Mutating a nanobody against a stage 0 sporulation protein A homolog

The target, a stage 0 sporulation protein A homolog from Desulfitobacteriaceae: MLTAGLNISLCDDGALQRAYVKLIIQDYESRCGVRFNLYEFSSGEELLEKFNENPNLFDLFFLDHRMKKITGLEAASSIRQRNKACHIVFITASEEQEDFAAVSPLRVLNKPAQPAAIWDILDKVSAEKVSCSHSG

The starting nanobody (VHH): EVQLVESGGGLVQPGRSLTLSCAASGFIFDSDLMGWYRQAPGKQRELVAAIYYGSTSSADSVKGRFTISRDNAKNSIYLQMNSLRPEDTALYYCARIELTRGGLEPSVWGQGTQVTVSS

A model of the two together, with the target as the first chain:
Amino acid sequence: MLTAGLNISLCDDGALQRAYVKLIIQDYESRCGVRFNLYEFSSGEELLEKFNENPNLFDLFFLDHRMKKITGLEAASSIRQRNKACHIVFITASEEQEDFAAVSPLRVLNKPAQPAAIWDILDKVSAEKVSCSHSG
Amino acid sequence: EVQLVESGGGLVQPGRSLTLSCAASGFIFDSDLMGWYRQAPGKQRELVAAIYYGSTSSADSVKGRFTISRDNAKNSIYLQMNSLRPEDTALYYCARIELTRGGLEPSVWGQGTQVTVSS
Repeated sequence: MLTAGLNISLCDDGALQRAYVKLIIQDYESRCGVRFNLYEFSSGEELLEKFNENPNLFDLFFLDHRMKKITGLEAASSIRQRNKACHIVFITASEEQEDFAAVSPLRVLNKPAQPAAIWDILDKVSAEKVSCSHSG
Repeated sequence: EVQLVESGGGLVQPGRSLTLSCAASGFIFDSDLMGWYRQAPGKQRELVAAIYYGSTSSADSVKGRFTISRDNAKNSIYLQMNSLRPEDTALYYCARIELTRGGLEPSVWGQGTQVTVSS
């Protein structure tokens, strides 16, 4: 099933980690015949600056937790103040003991993110955006 | 054994183009995560571009100018560098990147090829 273009935020201060998630999403686009709008951020501050311009822009966030100034959880808390409908996915180190449940994430993944887990998330979020179709 | 050999570096004037090549031996990389890195004098090695299956990504500093590609028949990846600038001067490395329990880590490096951009 082809899906409409999601607006997806990729936020991680590690260039390799961020590139890997982007590449997995692009592989999904190619294999499933869809195109998403990917927005890359290297800090929570950059992400929130863009988010605050249009709090309804993003459908899905992939967030690292440990970043320079503000953490992924802090960024997600700010996001939830203004948008409760978007999907938040954390990609984080396996030993972190944070209460991610406080911001109602769709999923919390351990690094390195497995392609299958990301694809399952994309399937789930894309299915929520499927229009009704009619023969013809 | 696994080896990566870079080639194609040289001295070029600003605004010109170069193509770097990386030939792999000892493994099939058609599904592997591969990358080009560069290290300028006095700086840390940084990711420039990465490829995973048919998907590619370039760092913001080179976006629109550098493109990574792969030729599976030749077991090689390439870096097309256009509109070169003096700040692109660096030793360029090809790397195989593995998923480990500690995260993503380059596991095999080439010896590097020098790119020098100066007038």

The site is mostly helical. Target Leu16, Tyr20 and Leu23 form a hydrophobic patch, accompanied by polar Gln17 and Gln26, acidic Asp27 and, in a loop, Pro112. Numbering runs sequentially along each chain, and all mutations are in the nanobody. Every structure and effect on binding described here is computed, not measured.

Problem: What happens when CDR2 changes serine 55 to lysine and serine 57 to isoleucine?

Solution: Predicted affinity decreases, so the starting design remains the running best. Ile57 extends its contact from target Leu23 to Ala19 and Lys22. Lys55 hydrogen-bonds to target Ser30 but gives up serine's bonds to the backbone of Leu23 and Asp27, possibly a poor trade.

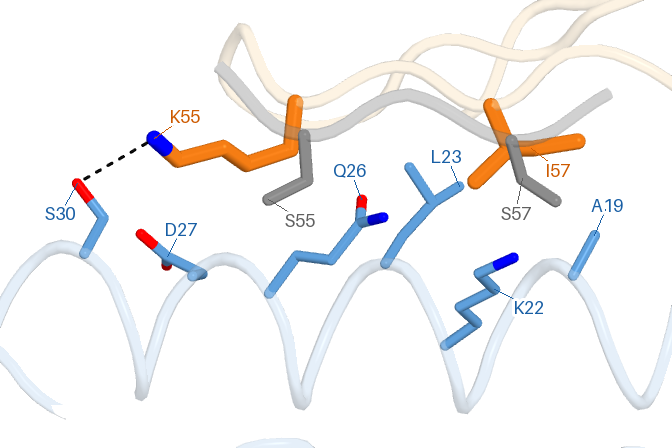
Serine 55 to lysine and serine 57 to isoleucine, with old side chains gray, new ones orange, and target residues, including Leu23 and Ser30, blue. These views use one predicted model apiece and draw its polar contacts as dashes; the text follows the consensus of the predictions, so the two can differ.

Problem: How does tyrosine 52 to lysine, in CDR2, fare?

Solution: The mutant ranks lower and is dropped. The ring lay against target Tyr20, Leu23 and Ile24, whereas lysine keeps only Tyr20, probably covering less hydrophobic surface.

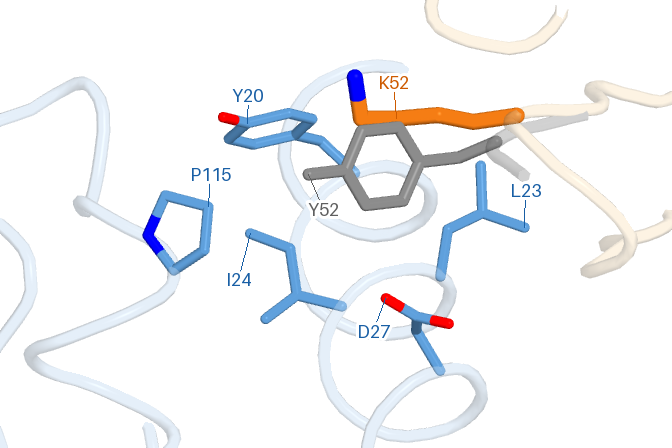
Tyrosine 52 to lysine, with target Tyr20, Leu23 and Ile24.

Problem: What follows from leucine 99 to phenylalanine with serine 107 to proline, both in CDR3?

Solution: The modelled interface deteriorates sharply, and neither mutation is kept. Leu99 rested on target Tyr20 and Pro112, while Ser107 had no consistent contact. The mutant cannot be placed reliably; either the bulkier ring or proline's constrained backbone could be responsible.

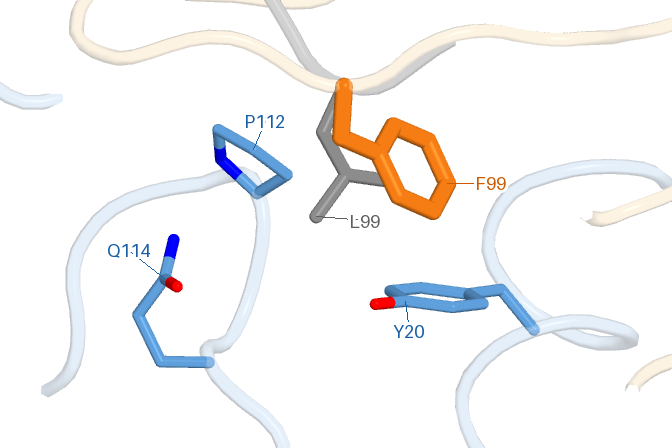
Leucine 99 to phenylalanine, overlaid on the earlier pose, with target Tyr20 and Pro112.

Problem: What does serine 55 to glycine do?

Solution: Predicted affinity increases, making this the running best. Glycine loses serine's hydrogen bonds and only grazes target Leu23 and Gln26, but nanobody Thr56 gains a backbone hydrogen bond to Gln26. Lacking a side chain, glycine may let CDR2 settle into that arrangement.

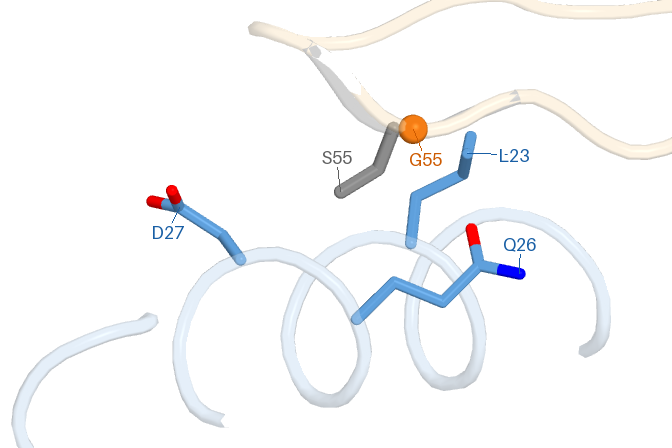
Serine 55 to glycine, with target Leu23, Gln26 and Asp27.

Problem: How does leucine 104 to phenylalanine, in CDR3, compare?

Solution: It comes out far behind in the prediction and is discarded. Leucine sat against target Leu16, Gln17 and Tyr20. A rigid ring may not fit there, though the mutant's placement is too uncertain to tell.

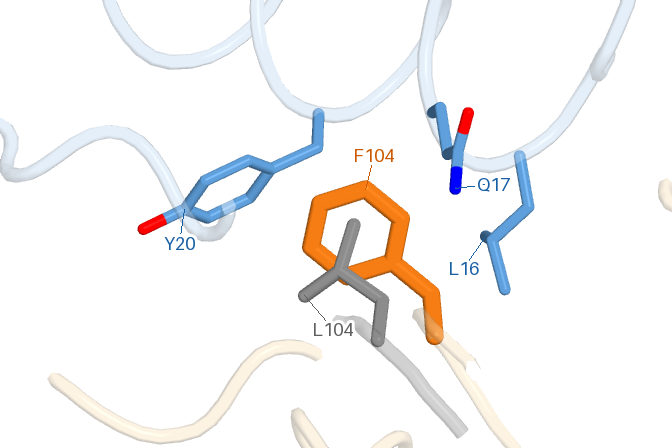
Leucine 104 to phenylalanine, with target Leu16, Gln17 and Tyr20.

Problem: What about isoleucine 51 to leucine in CDR2 with arginine 101 to serine in CDR3?

Solution: The modelled interaction gets much weaker, so both are dropped. Ile51 only brushed target Leu23, as Arg101 did target Lys111 and Pro112. Neither replacement holds a contact, and the nanobody shifts position. Such small losses do not readily explain the drop.

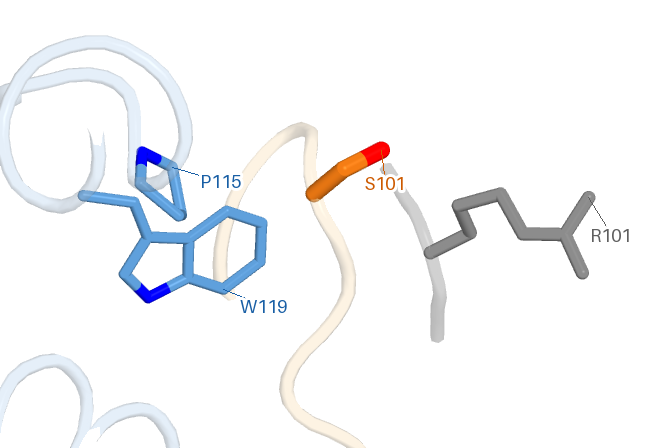
Arginine 101 to serine, with the old binder overlaid on the new pose, and target Pro115 and Trp119.

Problem: What comes of isoleucine 97 to leucine with threonine 100 to valine, in CDR3?

Solution: Predicted affinity decreases steeply, and the running best stands. Position 97 loses most of its contact with target Leu16, while position 100 still only skims target Pro112. Nanobody Tyr52 also leaves target Tyr20, and nanobody Leu104 leaves target Gln17, suggesting a wider loosening.

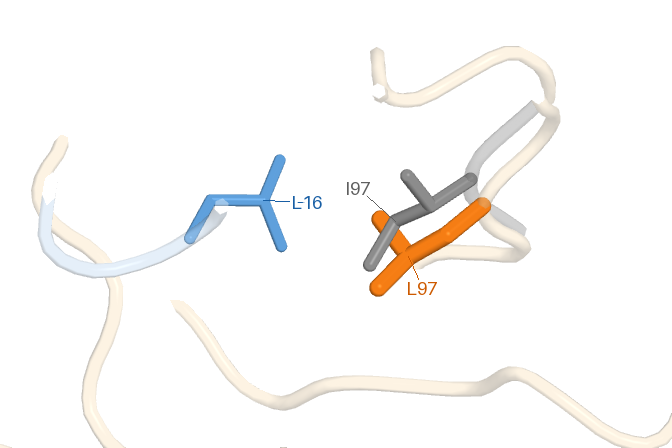
Isoleucine 97 to leucine, with target Leu16.

Problem: What is the effect of glycine 55 to alanine?

Solution: The mutant ranks lower, so glycine stays. Alanine makes fuller contact with target Leu23 and Gln26, but nanobody Thr56 loses its backbone hydrogen bond to Gln26. That bond appears to be worth more than a methyl group's packing.

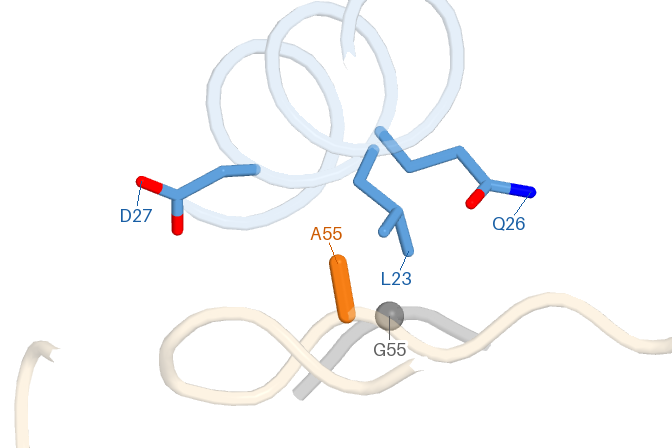
Glycine 55 to alanine, with target Leu23, Gln26 and Asp27.

Problem: How does leucine 33 to phenylalanine, in CDR1, fare?

Solution: The modelled interface deteriorates greatly, and leucine is retained. Leucine met target Tyr20, and phenylalanine reaches Leu16 and Leu23 as well. Added contacts do not explain the loss, although the ring might crowd the patch.

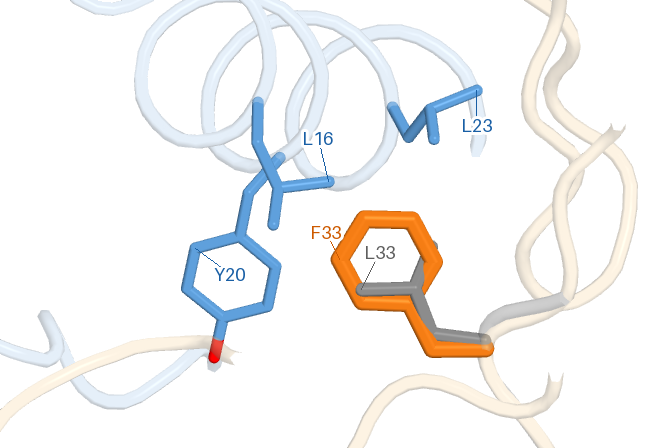
Leucine 33 to phenylalanine, with target Leu16, Tyr20 and Leu23.

Problem: What does tyrosine 52 to arginine do?

Solution: The modelled interaction gets stronger, giving a new running best. Arginine keeps target Leu23, loses Tyr20 and Ile24, and forms a salt bridge with Asp27, while nanobody Ser57 leaves Leu23. Lysine made no such bridge, so arginine's longer reach and forked tip probably matter beyond charge alone.

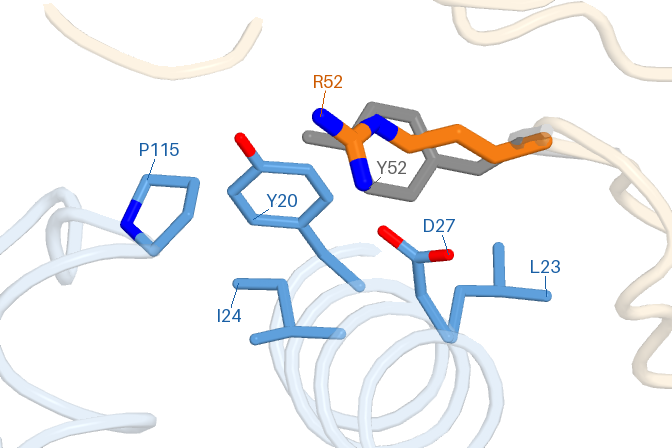
Tyrosine 52 to arginine, with target Tyr20, Leu23 and Asp27.

Problem: What happens with leucine 99 to isoleucine and glycine 103 to leucine, in CDR3?

Solution: The pair comes out ahead in the prediction and joins the running best. Ile99 keeps target Tyr20 and Pro112, and Leu103 loses glycine's faint contact with Pro112. Nanobody Arg52 now lies against target Tyr20, suggesting a subtle resettling that cannot be credited to either mutation alone.

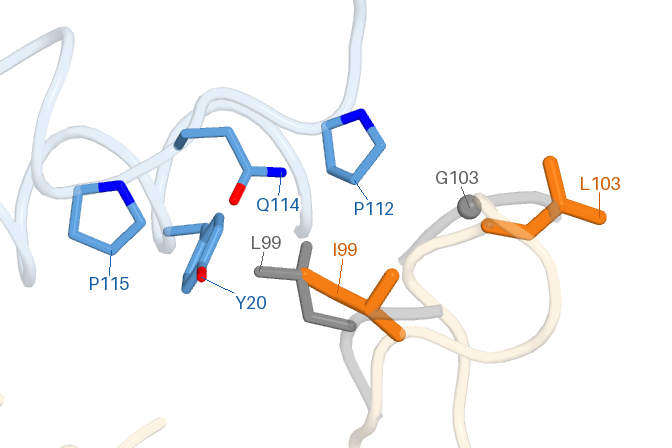
Leucine 99 to isoleucine and glycine 103 to leucine, with target Tyr20 and Pro112.

Problem: How do arginine 52 to tryptophan and threonine 56 to glutamine act together in CDR2?

Solution: This mutant ranks far lower and is set aside. It has no dependable placement, so the fate of position 56's hydrogen bond to target Gln26 is unknown. Tryptophan cannot replace arginine's salt bridge with target Asp27, which may contribute.

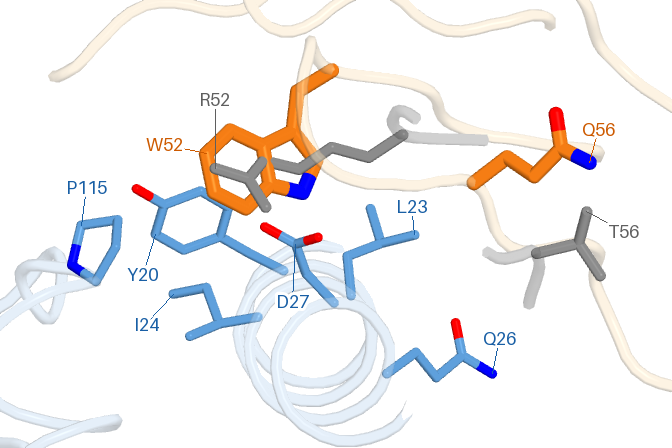
Arginine 52 to tryptophan and threonine 56 to glutamine, with target Tyr20, Gln26 and Asp27.

Problem: What about glycine 102 to leucine with leucine 104 to isoleucine, in CDR3?

Solution: Predicted affinity is about level, and neither is adopted. Position 102 stays marginal, while Ile104 keeps leucine's partners and adds target Pro112. That gain may offset losses elsewhere: nanobody Ile99 leaves Pro112, and nanobody Arg52 loses target Tyr20 and the Asp27 bridge.

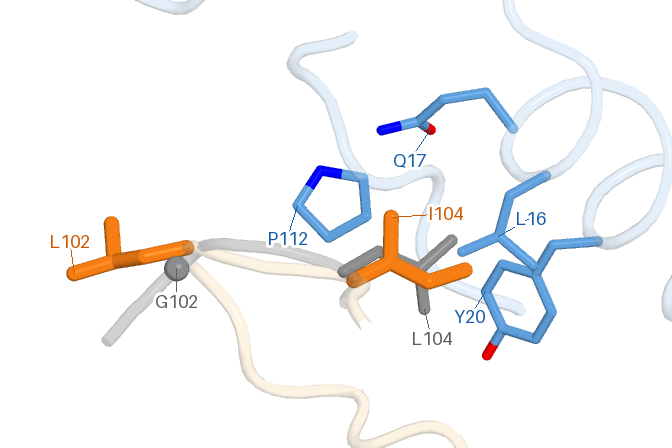
Glycine 102 to leucine and leucine 104 to isoleucine, with target Leu16, Tyr20 and Pro112.

Problem: What follows from arginine 52 to asparagine?

Solution: The modelled interaction gets far weaker, so arginine stays. Short, neutral asparagine retains target Leu23 but loses both Tyr20 and the Asp27 salt bridge, with no apparent compensation.

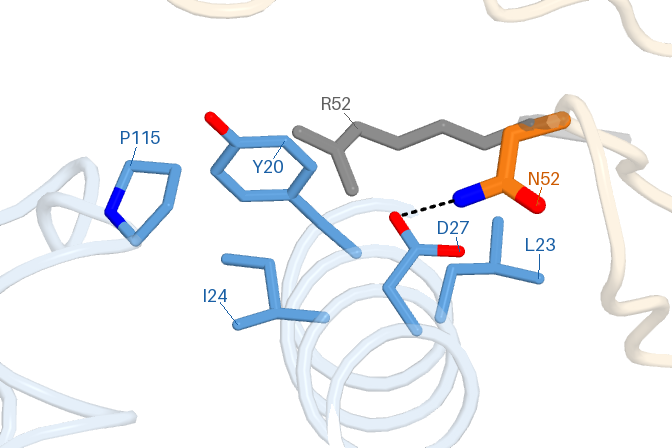
Arginine 52 to asparagine, with target Tyr20, Leu23 and Asp27.

Problem: How does leucine 33 to isoleucine with isoleucine 51 to leucine compare?

Solution: The mutant ranks about the same, and the running best holds. Ile33 still meets target Tyr20 and Leu51 still grazes target Leu23, though nanobody Arg52 leaves Tyr20. Tolerance of Leu51 here hints that replacing Arg101 caused the earlier drop, but neither was tested alone.

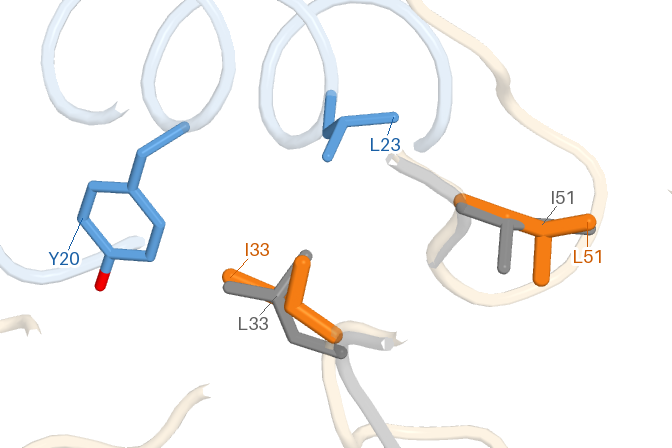
Leucine 33 to isoleucine and isoleucine 51 to leucine, with target Tyr20 and Leu23.

Problem: What comes of tyrosine 53 to arginine in CDR2 with isoleucine 99 to tyrosine in CDR3?

Solution: Predicted affinity decreases, and both are dropped. Arg53 turns tyrosine's contact with target Asp27 into a salt bridge but approaches positively charged target Arg31. Tyr99 keeps isoleucine's partners and hydrogen-bonds to target Gln17, while nanobody Leu47 loses target Ala15. Charge repulsion or ring bulk may outweigh the new bonds.

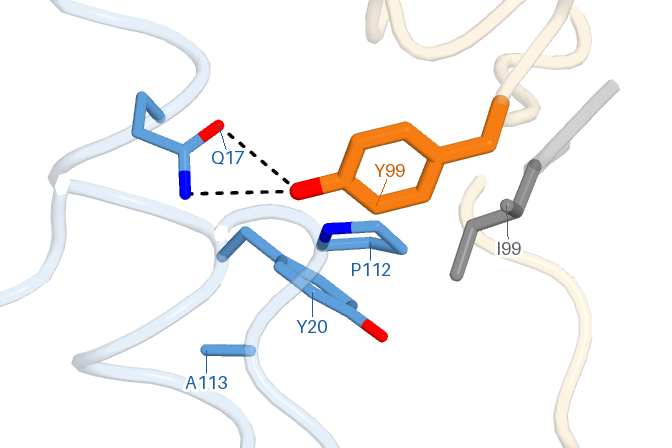
Isoleucine 99 to tyrosine, with target Gln17, Tyr20 and Pro112.

The overall best carries tyrosine 52 to arginine, serine 55 to glycine, leucine 99 to isoleucine and glycine 103 to leucine. It ranks far higher than the start, and its interface is predicted with confidence.

Its sequence: EVQLVESGGGLVQPGRSLTLSCAASGFIFDSDLMGWYRQAPGKQRELVAAIRYGGTSSADSVKGRFTISRDNAKNSIYLQMNSLRPEDTALYYCARIEITRGLLEPSVWGQGTQVTVSS

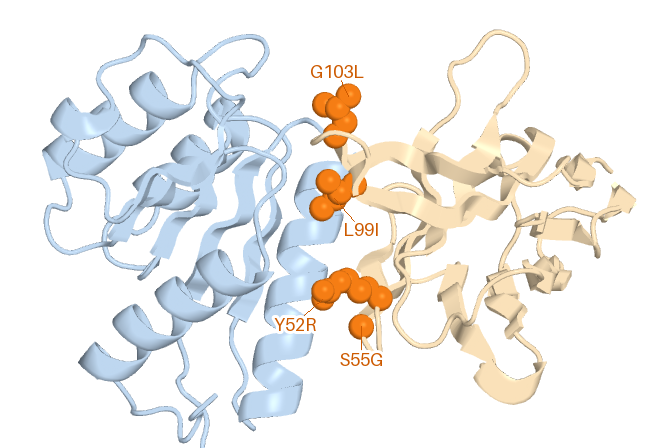
The final complex, with the target pale blue, the nanobody pale orange and changed side chains as orange spheres.

The predictions favor medium-sized aliphatic side chains over the target's hydrophobic patch: nanobody Leu33 on Tyr20, framework Leu47 and CDR3 Ile97 on Leu16, Ile99 on Tyr20 and Pro112, and Leu104 across Leu16, Gln17 and Tyr20. In CDR2 they favor arginine at 52, spanning target Tyr20, Leu23 and Asp27, and glycine at 55, which seems to permit the backbone hydrogen bond between nanobody Thr56 and target Gln26. Framework Lys63 pairs with target Glu40 while lying near like-charged Lys22, but its contribution is untested.

The predictions disfavor phenylalanine at nanobody positions 33 and 104, lysine or asparagine at 52, and even a small side chain at 55. Paired mutations also suggest caution with aromatic rings at 99, positive charge near target Arg31, and replacing nanobody Ile97 or Arg101. On this target, fit appears to count for more than added contacts.